# A nanobody on the helices and loops of MdmC

The nanobody covered a patch of the O-methyltransferase MdmC where an alanine-rich helix ran into an exposed loop, with acidic side chains on a neighbouring helix. All effects on binding described here came from predicted structures, and none from an experiment.

Target sequence: MEPVTAELIERIDACIEALFAPSDPVLARNIADAQAAGLPSFQVSPNQGRLLYLLAKLIGARRVLEIGTLGGYSATWLARALPADGLLVTLELNPRHAEVARRSLERAAITPRLDLRVGPAADSLRDLIRSAVPPFDLVFLDADKSGYVEYLGLVLELVRPGALILADNVIRHGLVIDPSPGDPNDAGAKAYNEAIASDPRLESLILPIVRARVDGLATSMVR

Starting nanobody: EVQLQASGGGFVQPGGSLRLSCAASGSYSKLKIIGWFRQAPGKEREFVSAIKLSGGGASYYADSVKGRFTISRDNSKNTVYLQMNSLRAEDTATYYCAPLGYSRDDNGTIYWGQGTQVTVSS

Co-folded model of the target and the binder:
Amino acid sequence: MEPVTAELIERIDACIEALFAPSDPVLARNIADAQAAGLPSFQVSPNQGRLLYLLAKLIGARRVLEIGTLGGYSATWLARALPADGLLVTLELNPRHAEVARRSLERAAITPRLDLRVGPAADSLRDLIRSAVPPFDLVFLDADKSGYVEYLGLVLELVRPGALILADNVIRHGLVIDPSPGDPNDAGAKAYNEAIASDPRLESLILPIVRARVDGLATSMVR
Amino acid sequence: EVQLQASGGGFVQPGGSLRLSCAASGSYSKLKIIGWFRQAPGKEREFVSAIKLSGGGASYYADSVKGRFTISRDNSKNTVYLQMNSLRAEDTATYYCAPLGYSRDDNGTIYWGQGTQVTVSS
């Protein structure tokens, strides 16, 4: 049995990307424009973006909530899964990131309605709850992990039975086992994982995403 | 770490051509996509073109340069090229090459370097 090494994982990742990463100018332009504007390169990989797309398609999602827009890369994948009369709500703390994402989503000619909200995610989530919006079919958390437990509590007021709640970066290279004292994201991801494991409203798993650094996607179905 | 160095700029008349080079020092094989960007004085940096280093070498272009610029690669020389034809005054800028997206490190930082100046004028 060949041991798991960084070199083996890089070779596996390269093989998967060679087979399945899209040669898609809209997606490449999204990343390039975000990079040119000075946004950090924290977007999901093309393979992860396609996973979000496929999950949204499988459940027939029409209303999607994203927490953490950044440059709009995952938002583009999610929007592509929605029908023309669907809705993508995406929440971004940083108004500069939001402006970059808005321009990129416009250039991508996404077809569903876009509701991009700027500000602290918890505030936007409370506004959605207060407005009694129709429930979401899929929620994607890809923001500060220190807030994930709070966001989960708010999101559970905004979803229908059978909805998916996806949370990225929940393994944090193994740091969720022994969180760093100086990084609240490690402790936040650990707390999130424990919360979804114990919540009777959810059926959950964590899908490890093994690349150069080990991470994972928490996947919860609302009962 | 990989260092990317852009070169090949210069002065050229409208309608002329230049070929820029982006040479890597360090671990070229770890790069997936290399992009060209440019910044004119007083303007924001913008995307120009990119090429995948694996597979068939899929290439991407900003609308403003499509049909006039061609990106290519020579993986045996760890180098990416930008052939710029039919140059116009609005192509005047400092040109940079950098790895495009998909960072695996924690900081997500892009180091732009010095770039190479392209000046298109009569």
């Amino acid at each position: 049995m060949e041991p798991v090494t960084a070199e083996l994982i890089e070779r596996i990742d390269a093989c998967i990307e060679a087979l399945f990463a899209p040669s898609d100018p809209v997606l490449a332009r999204n990343i390039a424009d975000a990079q040119a504007a000075g946004l950090p390169s924290f977007q999901v990989s093309p393979n992860q973006g396609r996973l979000l797309y496929l999950l949204a398609k499988l459940i027939g999602a029409r209303r999607v909530l994203e927490i953490g827009t950044l440059g709009g890369y995952s938002a583009t994948w999610l929007a592509r899964a929605l029908p023309a009369d669907g809705l993508l709500v995406t929440l971004e703390l940083n108004p500069r990131h939001a402006e970059v994402a808005r321009r990129s989503l416009e250039r991508a000619a996404i077809t569903p309605r876009l509701d991009l909200r700027v500000g602290p995610a918890a505030d936007s989530l409370r506004d959605l709850i207060r407005s009694a919006v129709p429930p979401f079919d899929l929620v994607f958390l890809d923001a500060d992990k220190s807030g994930y437990v709070e966001y989960l509590g708010l999101v559970l007021e905004l979803v229908r039975p059978g909805a998916l709640i996806l949370a990225d970066n929940v393994i944090r290279h193994g740091l969720v086992i022994d969180p760093s004292p100086g990084d609240p994201n490690d402790a936040g991801a650990k707390a999130y994982n424990e919360a979804i494991a114990s919540d009777p409203r959810l059926e959950s798993l964590i899908l490890p995403i093994v690349r150069a650094r080990v991470d994972g996607l928490a996947t919860s179905m609302v009962r | 770490e990989v260092q990317l160095q852009a070169s090949g700029g210069g002065f050229v008349q409208p309608g002329g051509s230049l070929r820029l080079s982006c040479a890597a020092s360090g671990s070229y094989s770890k790069l997936k996509i290399i992009g060209w960007f440019r910044q004119a004085p007083g303007k924001e940096r913008e995307f120009v073109s990119a090429i995948k280093l694996s597979g068939g070498g899929a290439s991407y272009y900003a609308d403003s340069v499509k049909g006039r610029f061609t990106i290519s690669r020579d993986n045996s020389k760890n180098t990416v090229y930008l052939q710029m034809n039919s140059l116009r005054a609005e192509d005047t800028a400092t040109y940079y090459c950098a790895p495009l997206g998909y960072s695996r490190d924690d900081n997500g930082t892009i180091y732009w370097g010095q770039g190479t100046q392209v000046t298109v004028s009569s």

Residues are numbered sequentially along each chain, without an antibody numbering scheme. At the outset, the binder's framework residues Phe37, Phe47, Tyr60 and Trp112 lay against the target from Pro25 to Ala36, and its Lys32 paired with target Asp13 and Glu17. Each design was made from the parent, the best sequence so far, and compared with it.

## CDR3 against the alanine-rich helix

The edits L100H, S103Y and G108S seemed, in the prediction, to hurt binding badly. Binder Leu100 had rested on target Ile31 and Ala32, while Ser103 and Gly108 only grazed the loop around target Ser41. No reliable complex emerged. Polar histidine may have suited the nonpolar patch poorly, but the three edits could not be separated.

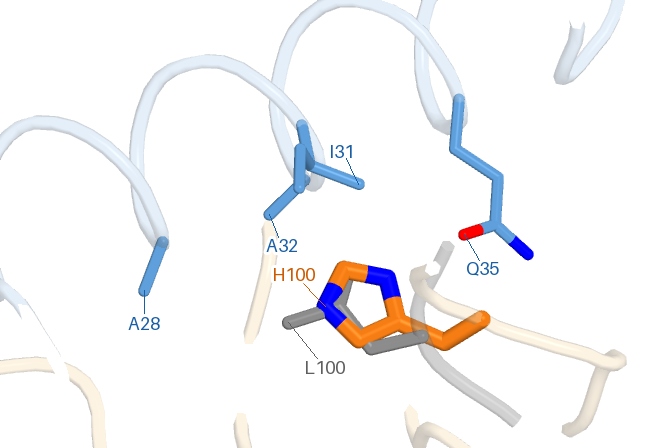
L100H beside target Ala28, Ile31, Ala32 and Gln35, with the old side chain gray, the new one orange and target residues blue. These views use one predicted model apiece and draw its polar contacts as dashes; the text counts only contacts that most of the models share.

A98W made predicted binding much weaker. Binder Ala98 had only brushed target Gln35, and with tryptophan the model could not place the nanobody confidently. The base of CDR3 probably lacked room for so large a ring.

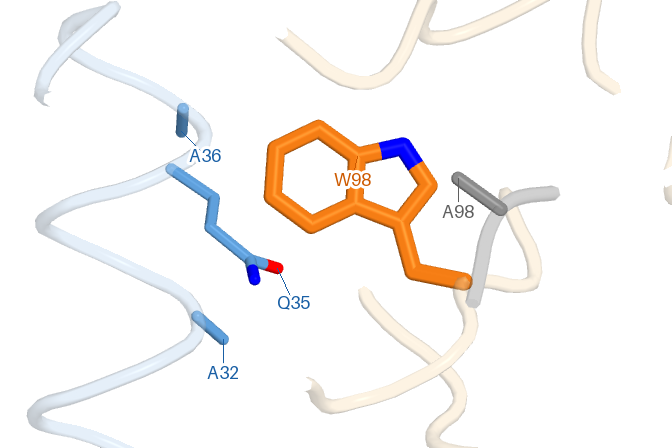
A98W near target Ala32, Gln35 and Ala36.

According to the prediction, L100D, G108A and I110M made the binder far worse at holding the target. They replaced the side chains lying on target Ile31 and Ala32 (Leu100) and Gln35 (Ile110), and left no dependable pose. Burying a carboxylate against hydrocarbon is costly, so Asp100 was a plausible, unproven cause.

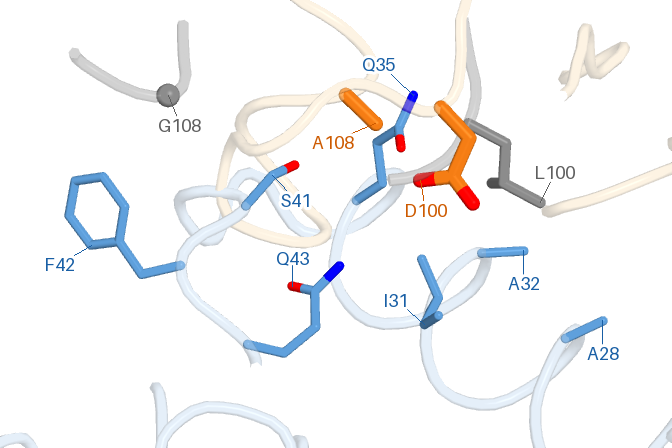
L100D and G108A laid onto the parent's pose, near target Ile31, Ala32, Gln35 and Ser41.

P99N was likely a large setback for predicted binding. The backbone of binder Pro99 had hydrogen-bonded to target Gln35, whereas the variant found no convincing placement. Proline's ring may have held that backbone in position.

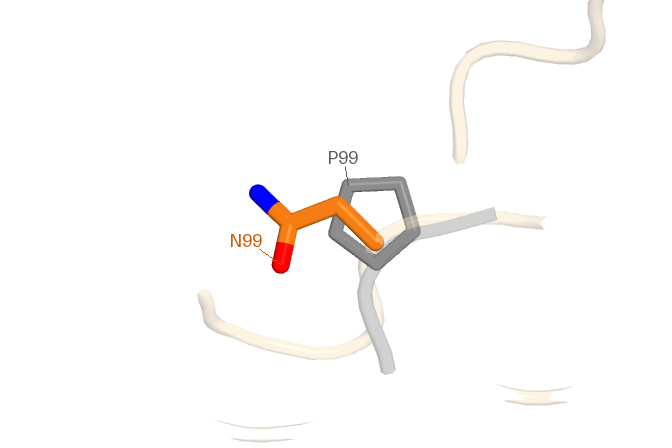
P99N laid onto the parent's pose, with no target residue close enough to draw.

A98F appeared to damage modelled binding severely. The light touch of binder Ala98 on target Gln35 again gave way to an uncertain complex. Two aromatic replacements with the same result suggested a tight space.

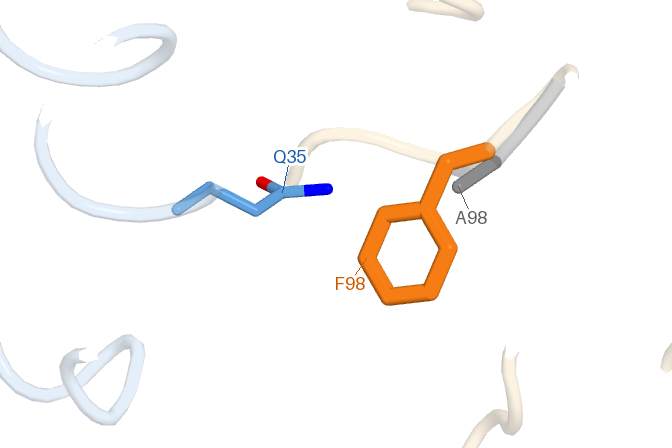
A98F laid onto the parent's pose, beside target Gln35.

## CDR3 along the Ser41–Gln43 loop

G101R, S103N and I110F left predicted binding about the same. Binder Arg101 kept the backbone hydrogen bond to target Gln35 and added one to Gln43, while Asn103 made only glancing contacts. Phe110 lost isoleucine's packing on Gln35, and the salt bridge from binder Asp106 to target Arg213 disappeared. Gains and losses may have cancelled.

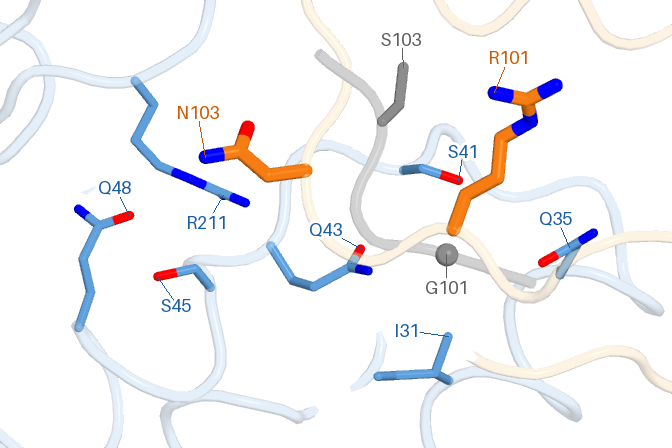
G101R and S103N among target Gln35, Ser41, Gln43, Ser45 and Arg211.

By the model's account, S54R, G101K and I110L made the binder better at holding the target. Lys101 also bonded through its backbone to target Gln35 and Gln43, but here Leu110 preserved the packing on Gln35. Binder Tyr102 and Arg104 gained backbone hydrogen bonds to target Gln43 and Ser41, respectively, although the Asp106 salt bridge was again lost. Arg54 made no lasting contact. Closer pairing with the loop may explain the gain, and this design became the parent.

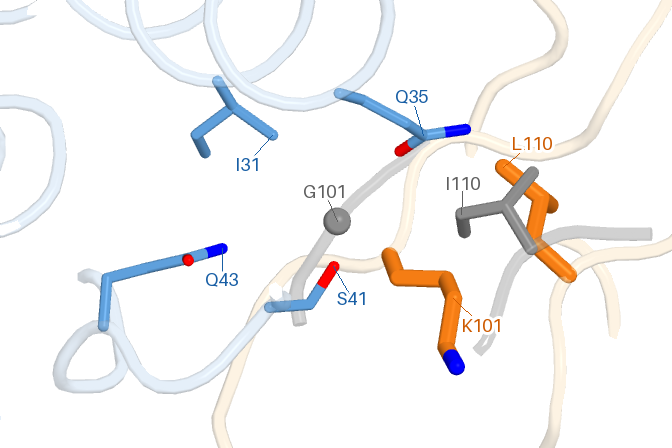
G101K and I110L near target Ile31, Gln35, Ser41 and Gln43.

L100I, R104Y and N107T were likely a step back in computed binding. Binder Arg104 had hydrogen-bonded along target Ser41 to Gln43 and formed salt bridges with Asp142 and Asp168. Uncharged Tyr104 lay instead against target Glu17 and Arg211. Ile100 still packed on target Ala32, and Thr107 lost only a faint contact with Arg213, so the arginine's removal seemed the likeliest cause.

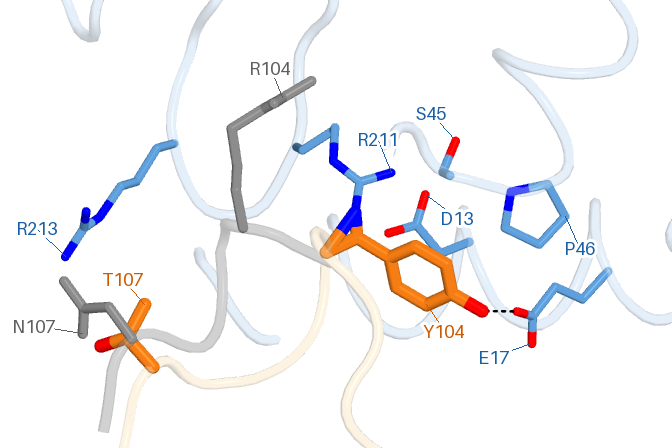
R104Y and N107T, with the parent laid onto the new pose, near target Asp13, Glu17, Arg211 and Arg213.

S103P seemed to hurt predicted binding. Binder Ser103 had packed on target Ser45 and hydrogen-bonded to Arg211. Proline, which lacks a hydroxyl and restricts the backbone, kept neither interaction. Its neighbours Tyr102 and Arg104 also lost backbone bonds to the target loop, suggesting that this arrangement of CDR3 had been disturbed.

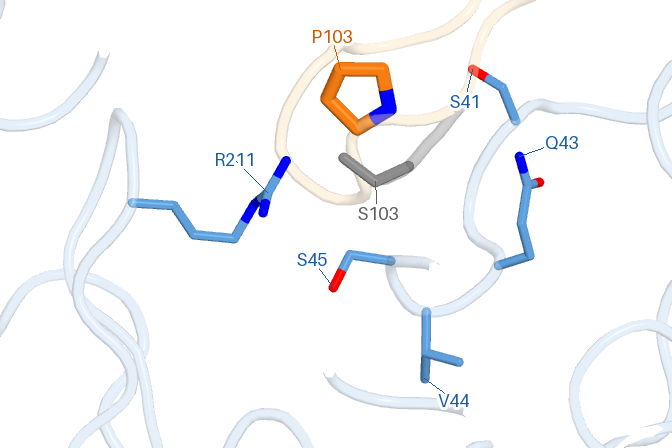
S103P near target Ser41, Gln43, Ser45 and Arg211.

## The surroundings of Gln35

K101G, D106S and L110T made predicted binding stronger. The restored Gly101 kept both backbone bonds, to target Gln35 and Gln43, so these had not required lysine. Thr110 exchanged packing on Gln35 for a hydrogen bond, a natural match for an amide, while Ser106 merely skimmed target Phe42. Binder Gly108 gained a backbone bond with target Ser41, and binder Lys30 a salt bridge with target Glu10, although Tyr102 lost several contacts. All three edits were carried forward, with no single one shown to be responsible.

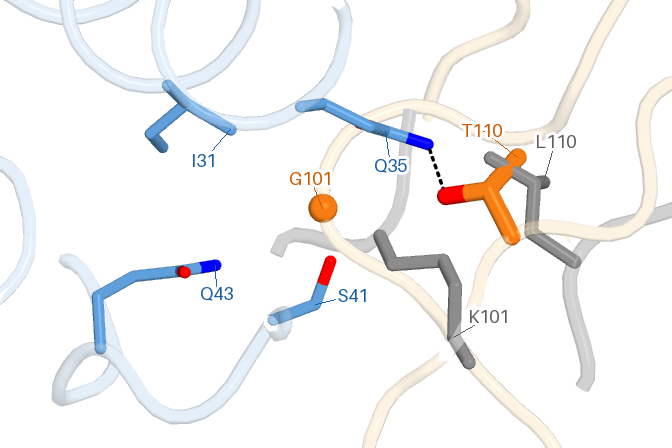
K101G and L110T near target Ile31, Gln35, Ser41 and Gln43.

In the prediction, A98T, L100T and G101N left the binder much worse at holding the target. Thr98 touched target Gln35 as lightly as alanine had, but the shorter, more polar Thr100 lost leucine's packing on Ala32, and Asn101 lost both backbone bonds. New contacts from binder Tyr102 and Arg104 apparently did not compensate.

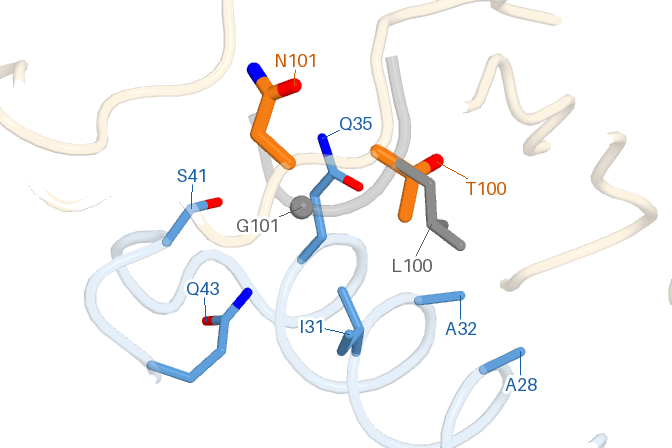
G101N and L100T near target Ile31, Ala32, Gln35 and Gln43.

L100D, G101E and S106Q were likely a major setback for modelled binding. Two acids replaced the binder residues that had packed on target Ala32 and bonded to Gln35 and Gln43, and no trustworthy pose resulted. Position 101 had accepted long basic side chains, so charge was a more plausible culprit than bulk.

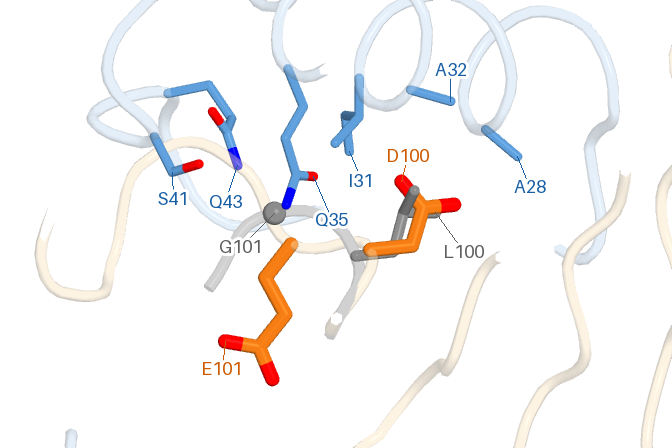
L100D and G101E laid onto the parent's pose, near target Ile31, Ala32, Gln35 and Gln43.

## The rim of the interface

K30T, Y102N and G108R appeared to hurt computed binding. Thr30 could not maintain lysine's salt bridge with target Glu10, and Arg108 lost glycine's backbone bond with target Ser41, perhaps because that close approach needed a small, flexible residue. Position 102 barely met the target before or after. Either lost bond could have mattered.

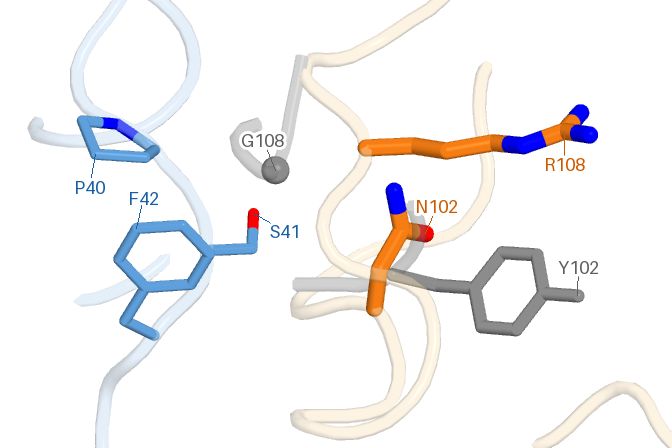
G108R and Y102N near target Pro40, Ser41 and Phe42.

K52D made predicted binding stronger. Binder Lys52, in CDR2, had hydrogen-bonded to target Ser23 and the backbone of Pro22, while aspartate hardly reached Ser23. However, binder Arg54 now formed a salt bridge with target Glu17, and binder Tyr60 bonded to Ser23. The benefit seemed indirect: removing the long, positive side chain may have let its neighbours settle. This design became the parent.

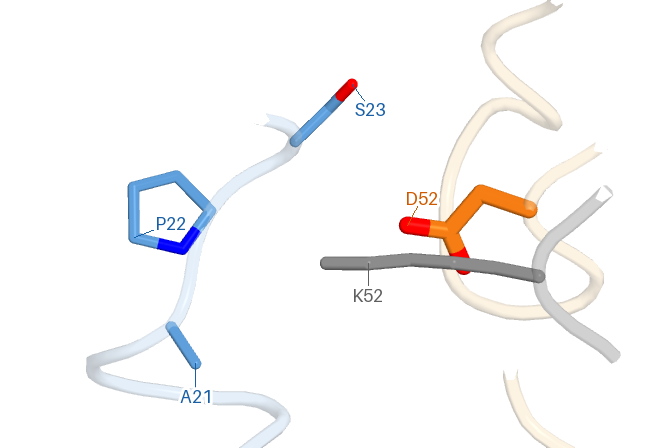
K52D beside target Ala21, Pro22 and Ser23.

According to the prediction, S103P on this parent made the binder about equally good at holding the target. Ser103 no longer had a stable contact to lose, and proline packed on target Ser41. The edit's earlier cost had evidently depended on its surroundings. The parent was retained.

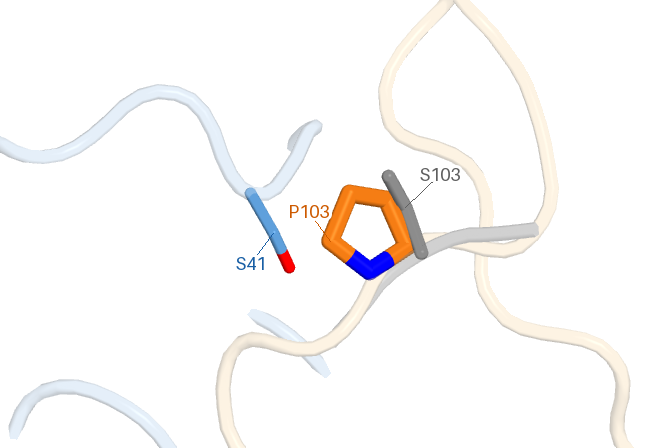
S103P beside target Ser41.

## The whole interface

The best design was the K52D variant, which also carried S54R, D106S and threonine in place of Ile110. Its modelled interface was confident, and it was predicted to bind far better than the starting nanobody.

Final nanobody: EVQLQASGGGFVQPGGSLRLSCAASGSYSKLKIIGWFRQAPGKEREFVSAIDLRGGGASYYADSVKGRFTISRDNSKNTVYLQMNSLRAEDTATYYCAPLGYSRDSNGTTYWGQGTQVTVSS

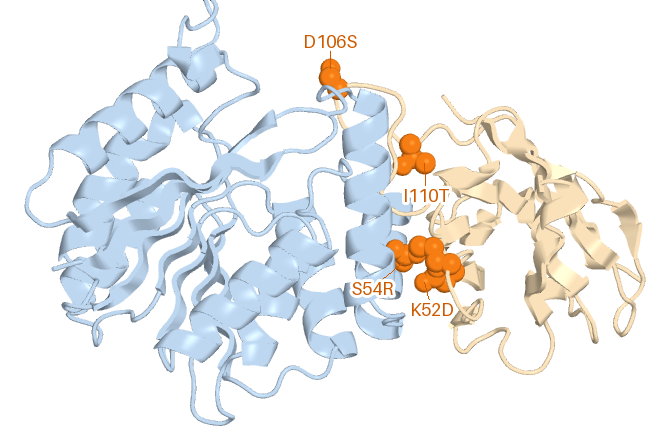
The final complex, with the target pale blue, the binder pale orange and side chains that differ from the start as orange spheres.

The predictions favored a nonpolar cover for the target helix from Ala28 to Ala36, supplied by binder Leu100, Phe37 and Phe47. Target Gln35 was the central polar partner, met by the backbones of binder Pro99 and Gly101, a hydrogen bond from Thr110 and packing from Trp112. At the edges, the favored binder set Gly108 against target Ser41, Tyr60 against Ser23 to Ala28, and positive side chains against acids: Lys30 for Glu10, and Lys32 and Arg54 for Glu17. Aspartate was preferred to lysine at binder position 52.

The predictions disfavored aromatic bulk at binder position 98 and asparagine in place of Pro99. They also disfavored every design with a polar or acidic residue at position 100, although those edits were never tested alone.